The target is the enhanced serine sensitivity protein SseB C-terminal domain-containing protein from Listeria monocytogenes.

Target sequence: FLEEEMLNIKSGEQLSIGLPENVPRLLENNLITYFEKNQKINSAYLLQILRRQRDKSLLLVVDFNGGEDEFQRMVRELEMSITTEDIFEVISLDTDFSKEITEGKTPIYNKQ

Starting minibinder sequence: MLGSEEFIDADGDLVRVSARIEEVIDEDGDKGYLFFFRFRNLDTGEVETTVVLDDDDDDDVKSYEFVVEYDGKSYVFVVEQ

Every structure and binding outcome described here is a computational prediction, with no measurement behind it.

## Design 1: Trimming a leucine, swapping an arginine

Let's talk about p.Leu34Ala/p.Arg38Lys. It is predicted to hurt binding badly compared with the starting design, our initial running best. On the binder's third strand, Arg38 forms a salt bridge with target Glu100, hydrogen bonds to its backbone and rests against target Glu103, while Leu34 grazes target Ile9 and Phe97. The variant has no reliable docking position. Lysine keeps the charge but lacks arginine's broad hydrogen-bonding head, which may matter, though either substitution could be responsible.

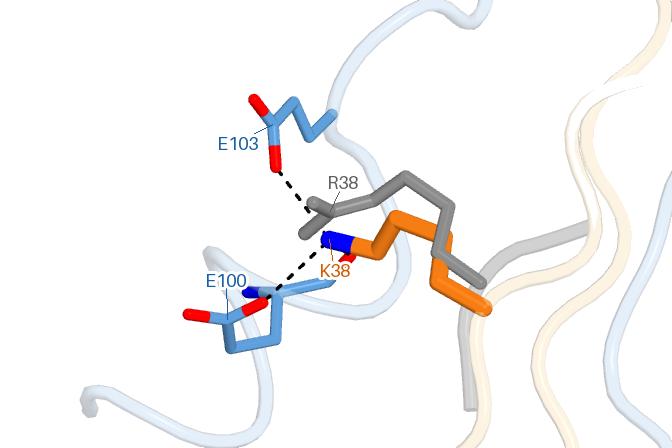
p.Arg38Lys beside target Glu100 and Glu103, with the old side chain gray, the new one orange and target residues blue. Each close-up shows one of several predicted models, with close polar atoms joined by dashes; only those that persist from model to model count as bonds in the text.

## Design 2: A ring in a loop

The p.Asp55Phe/p.Val68Ala/p.Glu69Gln variant is one to drop: it is predicted to bind far worse than the running best. Binder Phe55 still lies against target Ser11, as the aspartate did, and hydrogen bonds to it through the backbone. On the binder's fifth strand, positions 68 and 69 only skim target Gln14 before and after, with Gln69 also brushing target Ser16. These small changes don't explain so large a loss.

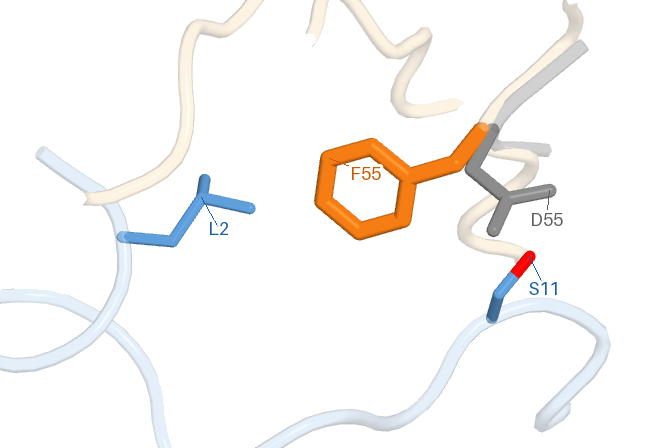
p.Asp55Phe with target Leu2 and Ser11.

## Design 3: Along the fourth strand

In this design, p.Thr49Lys/p.Val51Ile leaves the binder's modelled grip about the same, so the running best stands. Binder Thr49 and Val51 pair backbone to backbone with target Ile17 and Leu15, like neighboring strands in a sheet. In the variant the binder shifts and those bonds disappear. Lys49 makes only glancing contacts, Ile51 settles against target Gln14 and Ser16, and binder Glu46 picks up target Leu19, Lys105 and Thr106. The new contacts may offset the lost ones.

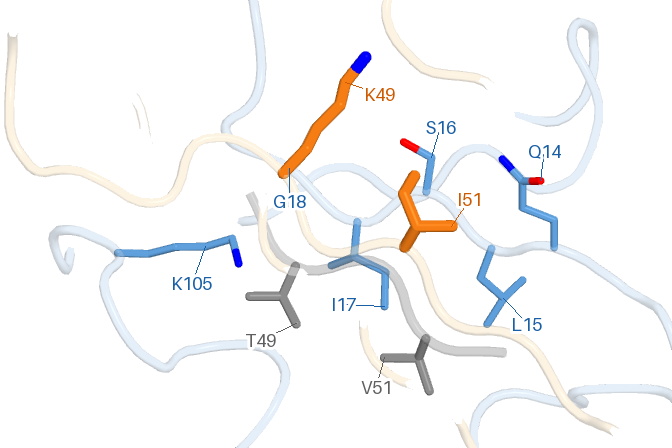
p.Thr49Lys/p.Val51Ile near target Gln14 through Gly18 and Lys105, with the old binder laid onto the new pose.

## Design 4: Changing greasy side chains

Let's talk about p.Ile25Phe/p.Leu34Ala/p.Leu53Asn. It sharply weakens predicted binding. In the running best, binder Leu53 nestles against target Ile9, Lys10 and Ser11 and pairs its backbone with target Gly12. Binder Ile25 and Leu34 make only faint contacts. The variant cannot be placed with confidence. A polar asparagine plausibly suits the Ile9 patch poorly, but p.Leu34Ala, shared with design 1, is also a suspect.

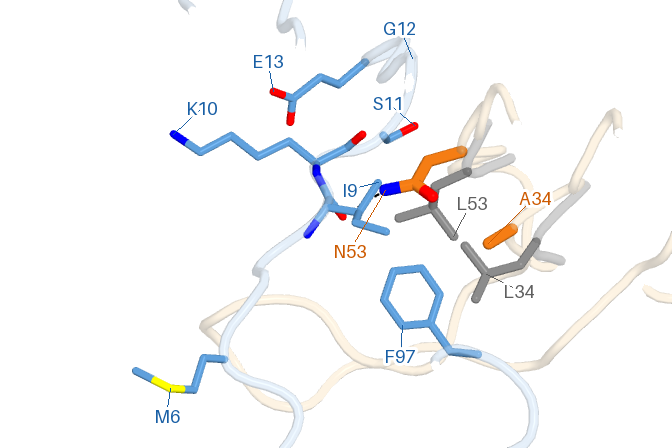
p.Leu34Ala/p.Leu53Asn with target Met6, Ile9 through Glu13, and Phe97.

## Design 5: Three neighbors at once

The p.Val51Glu/p.Val52Tyr/p.Leu53Ile variant gets dropped, with far worse computed binding. The original stretch anchors backbone bonds while laying Val51 against target Phe97, Val52 against target Gln14 and Leu53 against target Ile9. No dependable arrangement emerges for the variant. Burying a glutamate beside a hydrophobic ring is a likely cost, although the bulky tyrosine and differently branched isoleucine could contribute.

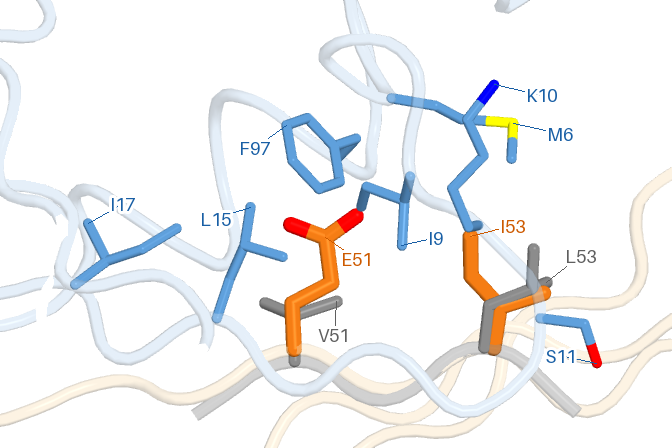
p.Val51Glu/p.Leu53Ile laid onto the earlier design's pose, near target residues including Ile9, Leu15, Ile17 and Phe97.

## Design 6: Same charges, shorter reach

Here, p.Glu22Asp/p.Arg40Lys/p.Glu48Asp renders the binder about as sticky as before in the prediction, and it is not carried forward. Binder position 22 remains an acid near target Asp96 and now also approaches target Glu100, so the like-charge pairing persists. Lys40 loses the arginine's faint touch on target Gly104. Asp48 gives up the glutamate's hydrogen bond to target Ser16, suggesting that this bond is dispensable.

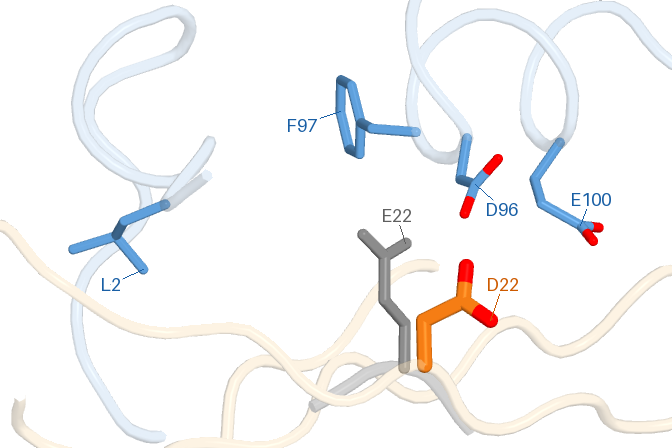
p.Glu22Asp with target Leu2, Asp96, Phe97 and Glu100.

## Design 7: Two arginines and a leucine

Let's talk about p.Arg20Phe/p.Arg38Glu/p.Leu53Phe. It is expected to hurt binding severely. Both binder arginines form salt bridges with Glu100 on a target helix. The variant removes both positive charges, puts an acid in place of one and enlarges the side chain facing target Ile9. It has no trustworthy bound position. Lost charge pairing is a reasonable explanation, but it cannot be separated from the change at 53.

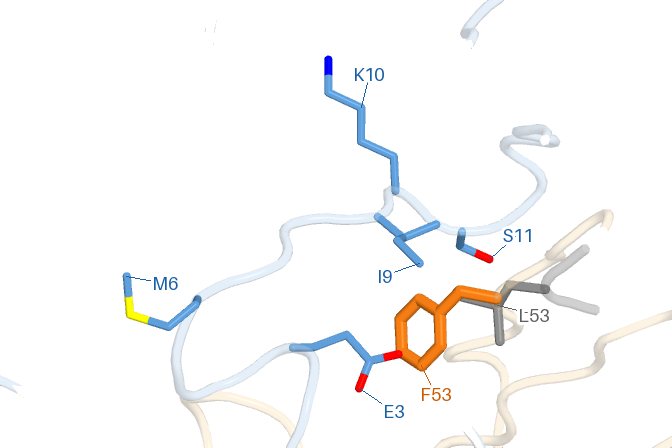
p.Leu53Phe with target Glu3, Met6, Ile9, Lys10 and Ser11.

## Design 8: A lysine and an isoleucine

The p.Arg20Lys/p.Val52Ile variant is a keeper: it is predicted to bind better and becomes the running best. Binder Lys20 preserves the salt bridge with target Glu100, and Ile52 leans on target Gln14 as the valine did. Isoleucine's extra carbon may improve that fit while keeping the branched shape that favors a strand. Neither substitution is tested alone, and both carry forward.

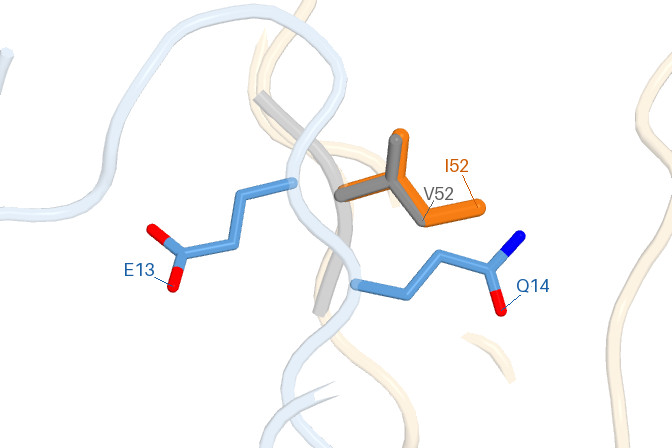
p.Val52Ile beside target Glu13 and Gln14.

## Design 9: Two loops and the fifth strand

In this design, p.Glu27Lys/p.Asp55Asn/p.Val68Asn renders the binder much less sticky in the model. Binder Asn55 stays against target Ser11 without the aspartate's hydrogen bond, and Asn68 loses the valine's light contact with target Gln14. Lys27 newly reaches target Phe1, and other contacts appear too, yet they don't compensate. Asparagine suits strands less than valine does, so part of the cost may lie in the binder's own fold.

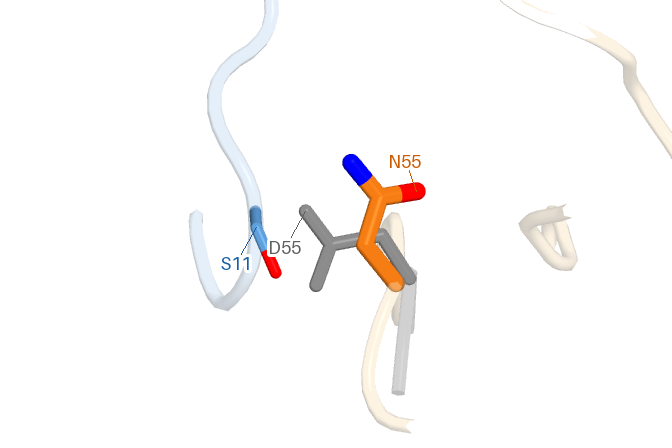
p.Asp55Asn beside target Ser11.

## Design 10: A longer acid and a glycine

Let's talk about p.Asp26Glu/p.Glu48Gly. It hurts predicted binding. Binder position 26 loses its faint contact with target Phe1. Gly48 no longer hydrogen bonds to target Ser16, although binder Thr50 and Glu69 now do. Design 6 gives up the same bond without a penalty, so glycine's flexibility within a strand, or the change at 26, seems a likelier cause.

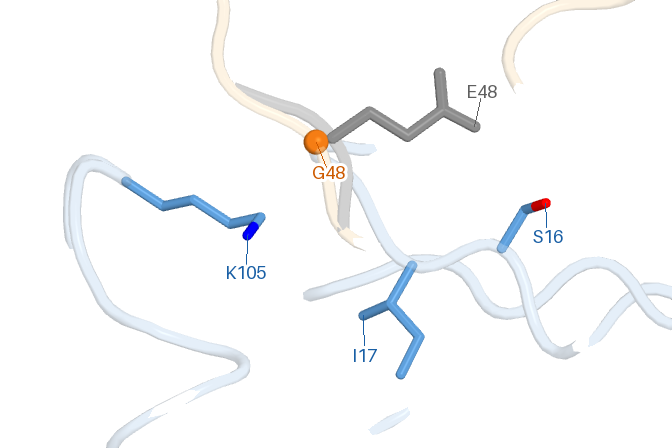
p.Glu48Gly with target Ser16, Ile17 and Lys105.

## Design 11: Around the periphery

The p.Met1Ser/p.Glu46Val/p.Asp71Asn variant is one to keep, with better computed binding. All three substitutions join Lys20 and Ile52 in the running best. None of the three positions holds a steady target contact before or after, so contacts don't explain the gain. Removing two acids might ease repulsion from the target's acidic surface, or valine might steady the binder's fourth strand.

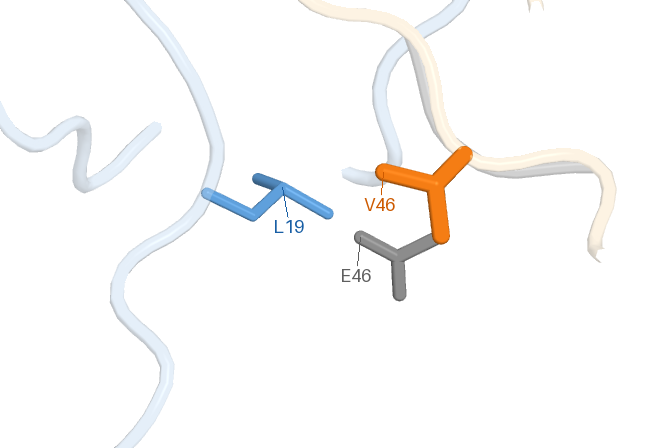
p.Glu46Val with target Leu19.

## Design 12: A proline in a loop

Here, p.Asp55Pro/p.Asp59Glu makes little difference to predicted stickiness, and the running best stays. Binder Asp55 now contacts target Phe1 as well as Ser11. Proline remains against Ser11 but loses the hydrogen bond and the Phe1 contact, and binder Val24 also lets go of Phe1. Position 59 has no steady contact either way. This tolerance suggests that the lost Ser11 bond alone does not account for design 9.

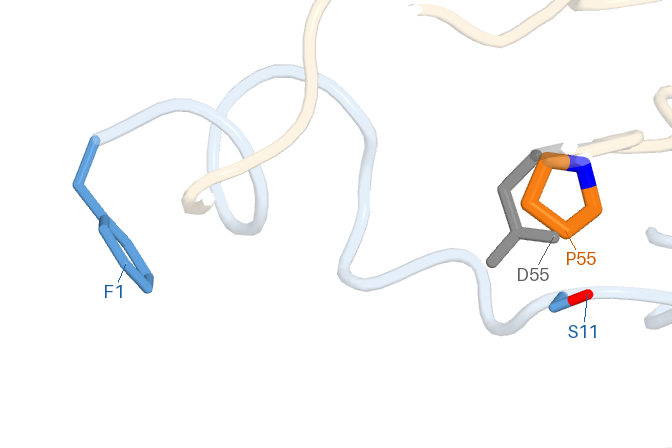
p.Asp55Pro with target Phe1 and Ser11.

## Design 13: A charge reversal and an isomer

Let's talk about p.Arg38Glu/p.Ile52Leu. It weakens modelled binding. Binder Arg38's salt bridge with target Glu100 disappears, and the new glutamate sits near the like charge of target Glu103. Leu52 keeps the isoleucine's contact with target Gln14. The charge reversal is the more plausible cause, in line with design 7, though leucine's different shape could also count.

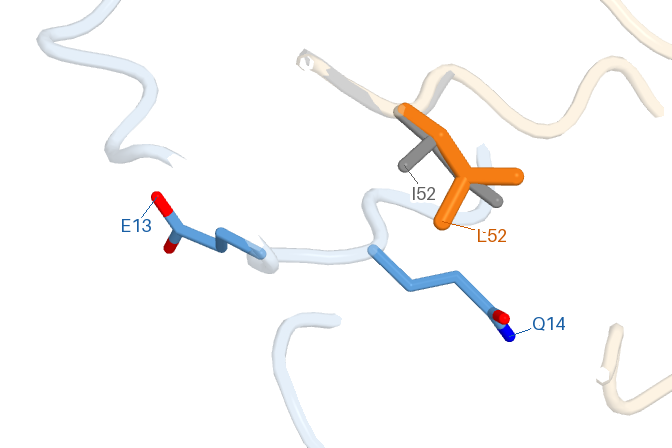
p.Ile52Leu beside target Glu13 and Gln14.

## Design 14: An amide and a glycine

The p.Glu27Asn/p.Val47Gly variant is a drop, predicted to bind far worse. Binder Asn27 removes a like-charge pairing with target Glu4, which would ordinarily be welcome. But Val47 fits against target Gly104 and Lys105, in the loop after the helix, and glycine manages only glancing contacts. Binder Val24 also loses target Phe1. Removing the valine probably costs both packing and strand rigidity.

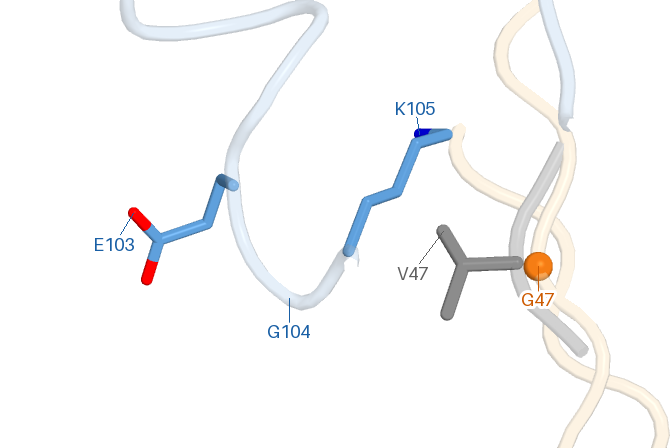
p.Val47Gly with target Glu103, Gly104 and Lys105.

## Design 15: A tyrosine facing the helix

In this design, p.Glu22Tyr/p.Ile25Val/p.Val78Thr leaves expected binding roughly unchanged, and it is not adopted. Binder Tyr22 replaces an acid near target Asp96, lying against Asp96 and Glu100 and hydrogen bonding to the latter. Val25 turns a faint touch on target Phe1 into a backbone bond, while position 78 stays out of contact. Binder Lys20, however, loses its packing against target Glu100, so gains and losses may cancel.

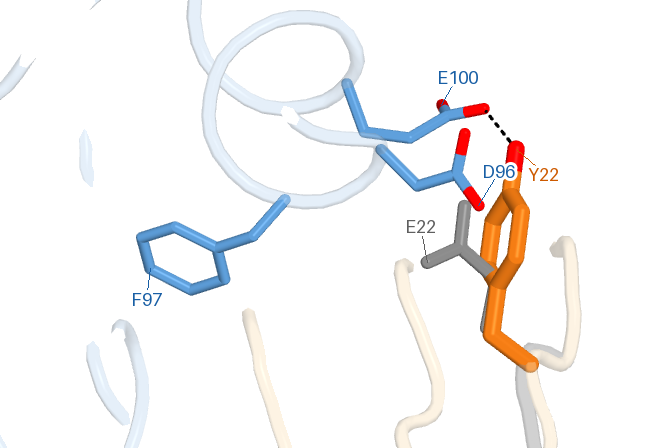
p.Glu22Tyr with target Asp96, Phe97 and Glu100.

## Design 16: Smaller hydrophobic residues

Let's talk about p.Phe36Val/p.Val47Ala. It greatly reduces predicted binding. In the running best, binder Phe36 covers Phe97, Glu100 and Ile101 on the target helix, while binder Val47 meets the adjoining loop. With both shrunk, no convincing complex emerges. The replacements are still hydrophobic but may be too small to fill these spaces, and their separate effects are unknown.

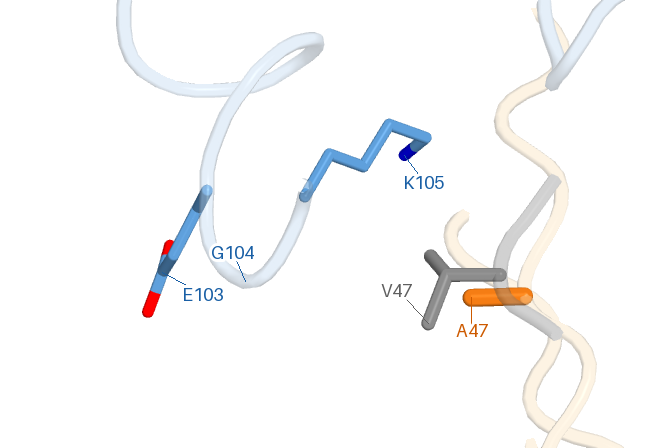
p.Val47Ala with target Glu103, Gly104 and Lys105.

## Design 17: A proline in a strand

The p.Asp26Glu/p.Glu48Pro/p.Val68Ile variant gets dropped, as its computed binding is far worse. Beforehand, binder Asp26 rests on target Phe1, Glu48 bonds to target Ser16 and Val68 skims target Gln14. Afterward, the binder's placement is uncertain. Proline lacks a backbone amide hydrogen and could distort the pairing strand right beside Thr49, although changes at 26 and 68 also accompany earlier losses.

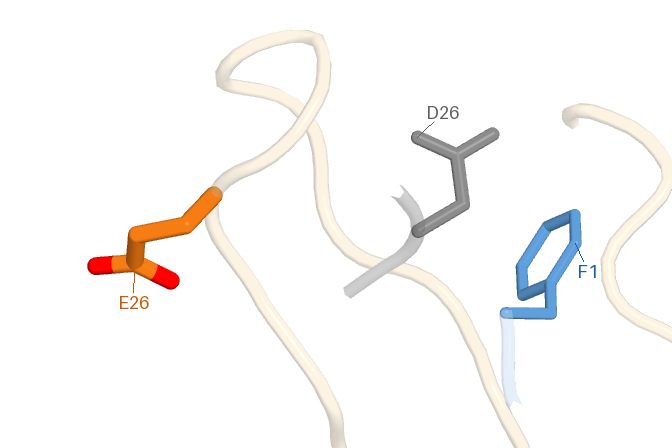
p.Asp26Glu near target Phe1, with the variant laid onto the earlier design's pose.

## Design 18: A methionine and a glutamate

Here, p.Lys31Met/p.Val47Glu renders the binder far less sticky in the prediction. Binder position 31 has no steady target contact in either form. Glu47 trades the valine's snug fit for light touches on target Gly18, Glu103 and Lys105. Binder Arg38 gains a salt bridge with target Glu103, but Thr49 loses its bond to target Lys105 and Lys20 its packing on target Glu100. As with glycine and alanine, the missing valine packing is a likely cause.

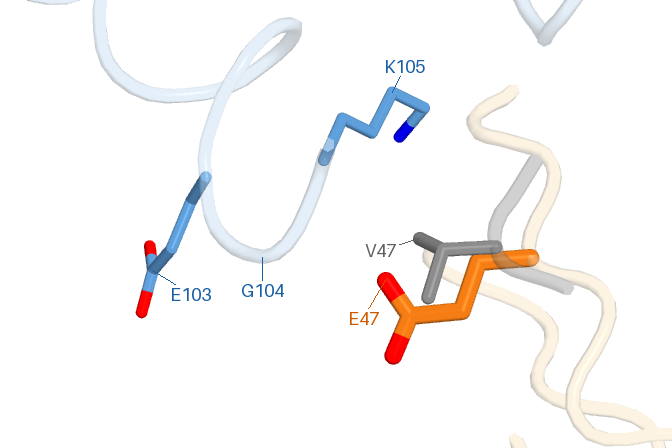
p.Val47Glu with target Glu103, Gly104 and Lys105.

## What this target wants

The overall best is design 11, carrying p.Met1Ser/p.Arg20Lys/p.Glu46Val/p.Val52Ile/p.Asp71Asn. It is predicted to bind far better than the start, with a confidently modelled interface.

Final sequence: SLGSEEFIDADGDLVRVSAKIEEVIDEDGDKGYLFFFRFRNLDTGVVETTVILDDDDDDDVKSYEFVVEYNGKSYVFVVEQ

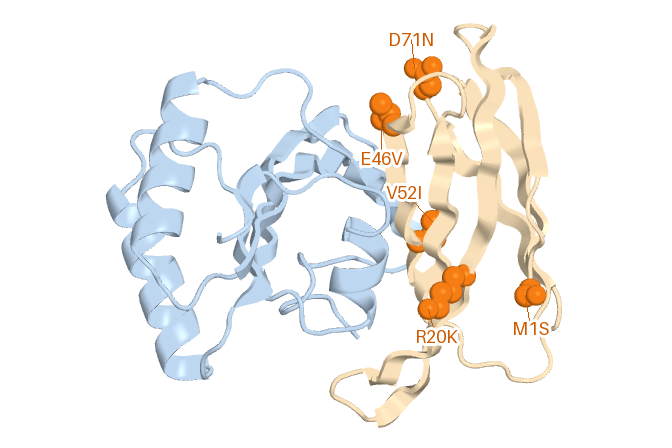
The final complex, with the target pale blue, the binder pale orange and side chains that differ from the start as orange spheres.

The predictions favor a binder strand that pairs with the target's backbone, joining binder Thr49, Val51 and Leu53 to target Ile17, Leu15 and Gly12. Around it, they favor substantial hydrophobic side chains: Val47 against target Gly104 and Lys105, Val51 and Phe36 against target Phe97, Ile52 against target Gln14, and Leu53 against target Ile9. They also favor positive charges at binder positions 20 and 38, here lysine and arginine, facing target Glu100.

Because the substitutions come in groups, advice on single positions is an inference. Still, the predictions argue against shrinking binder Leu34, Phe36 or Val47, placing acids at 38, 47 or 51, and putting glycine or proline in the pairing strand. Binder Leu53 and Val68 also look best left alone, since every design that changes either has far worse predicted binding.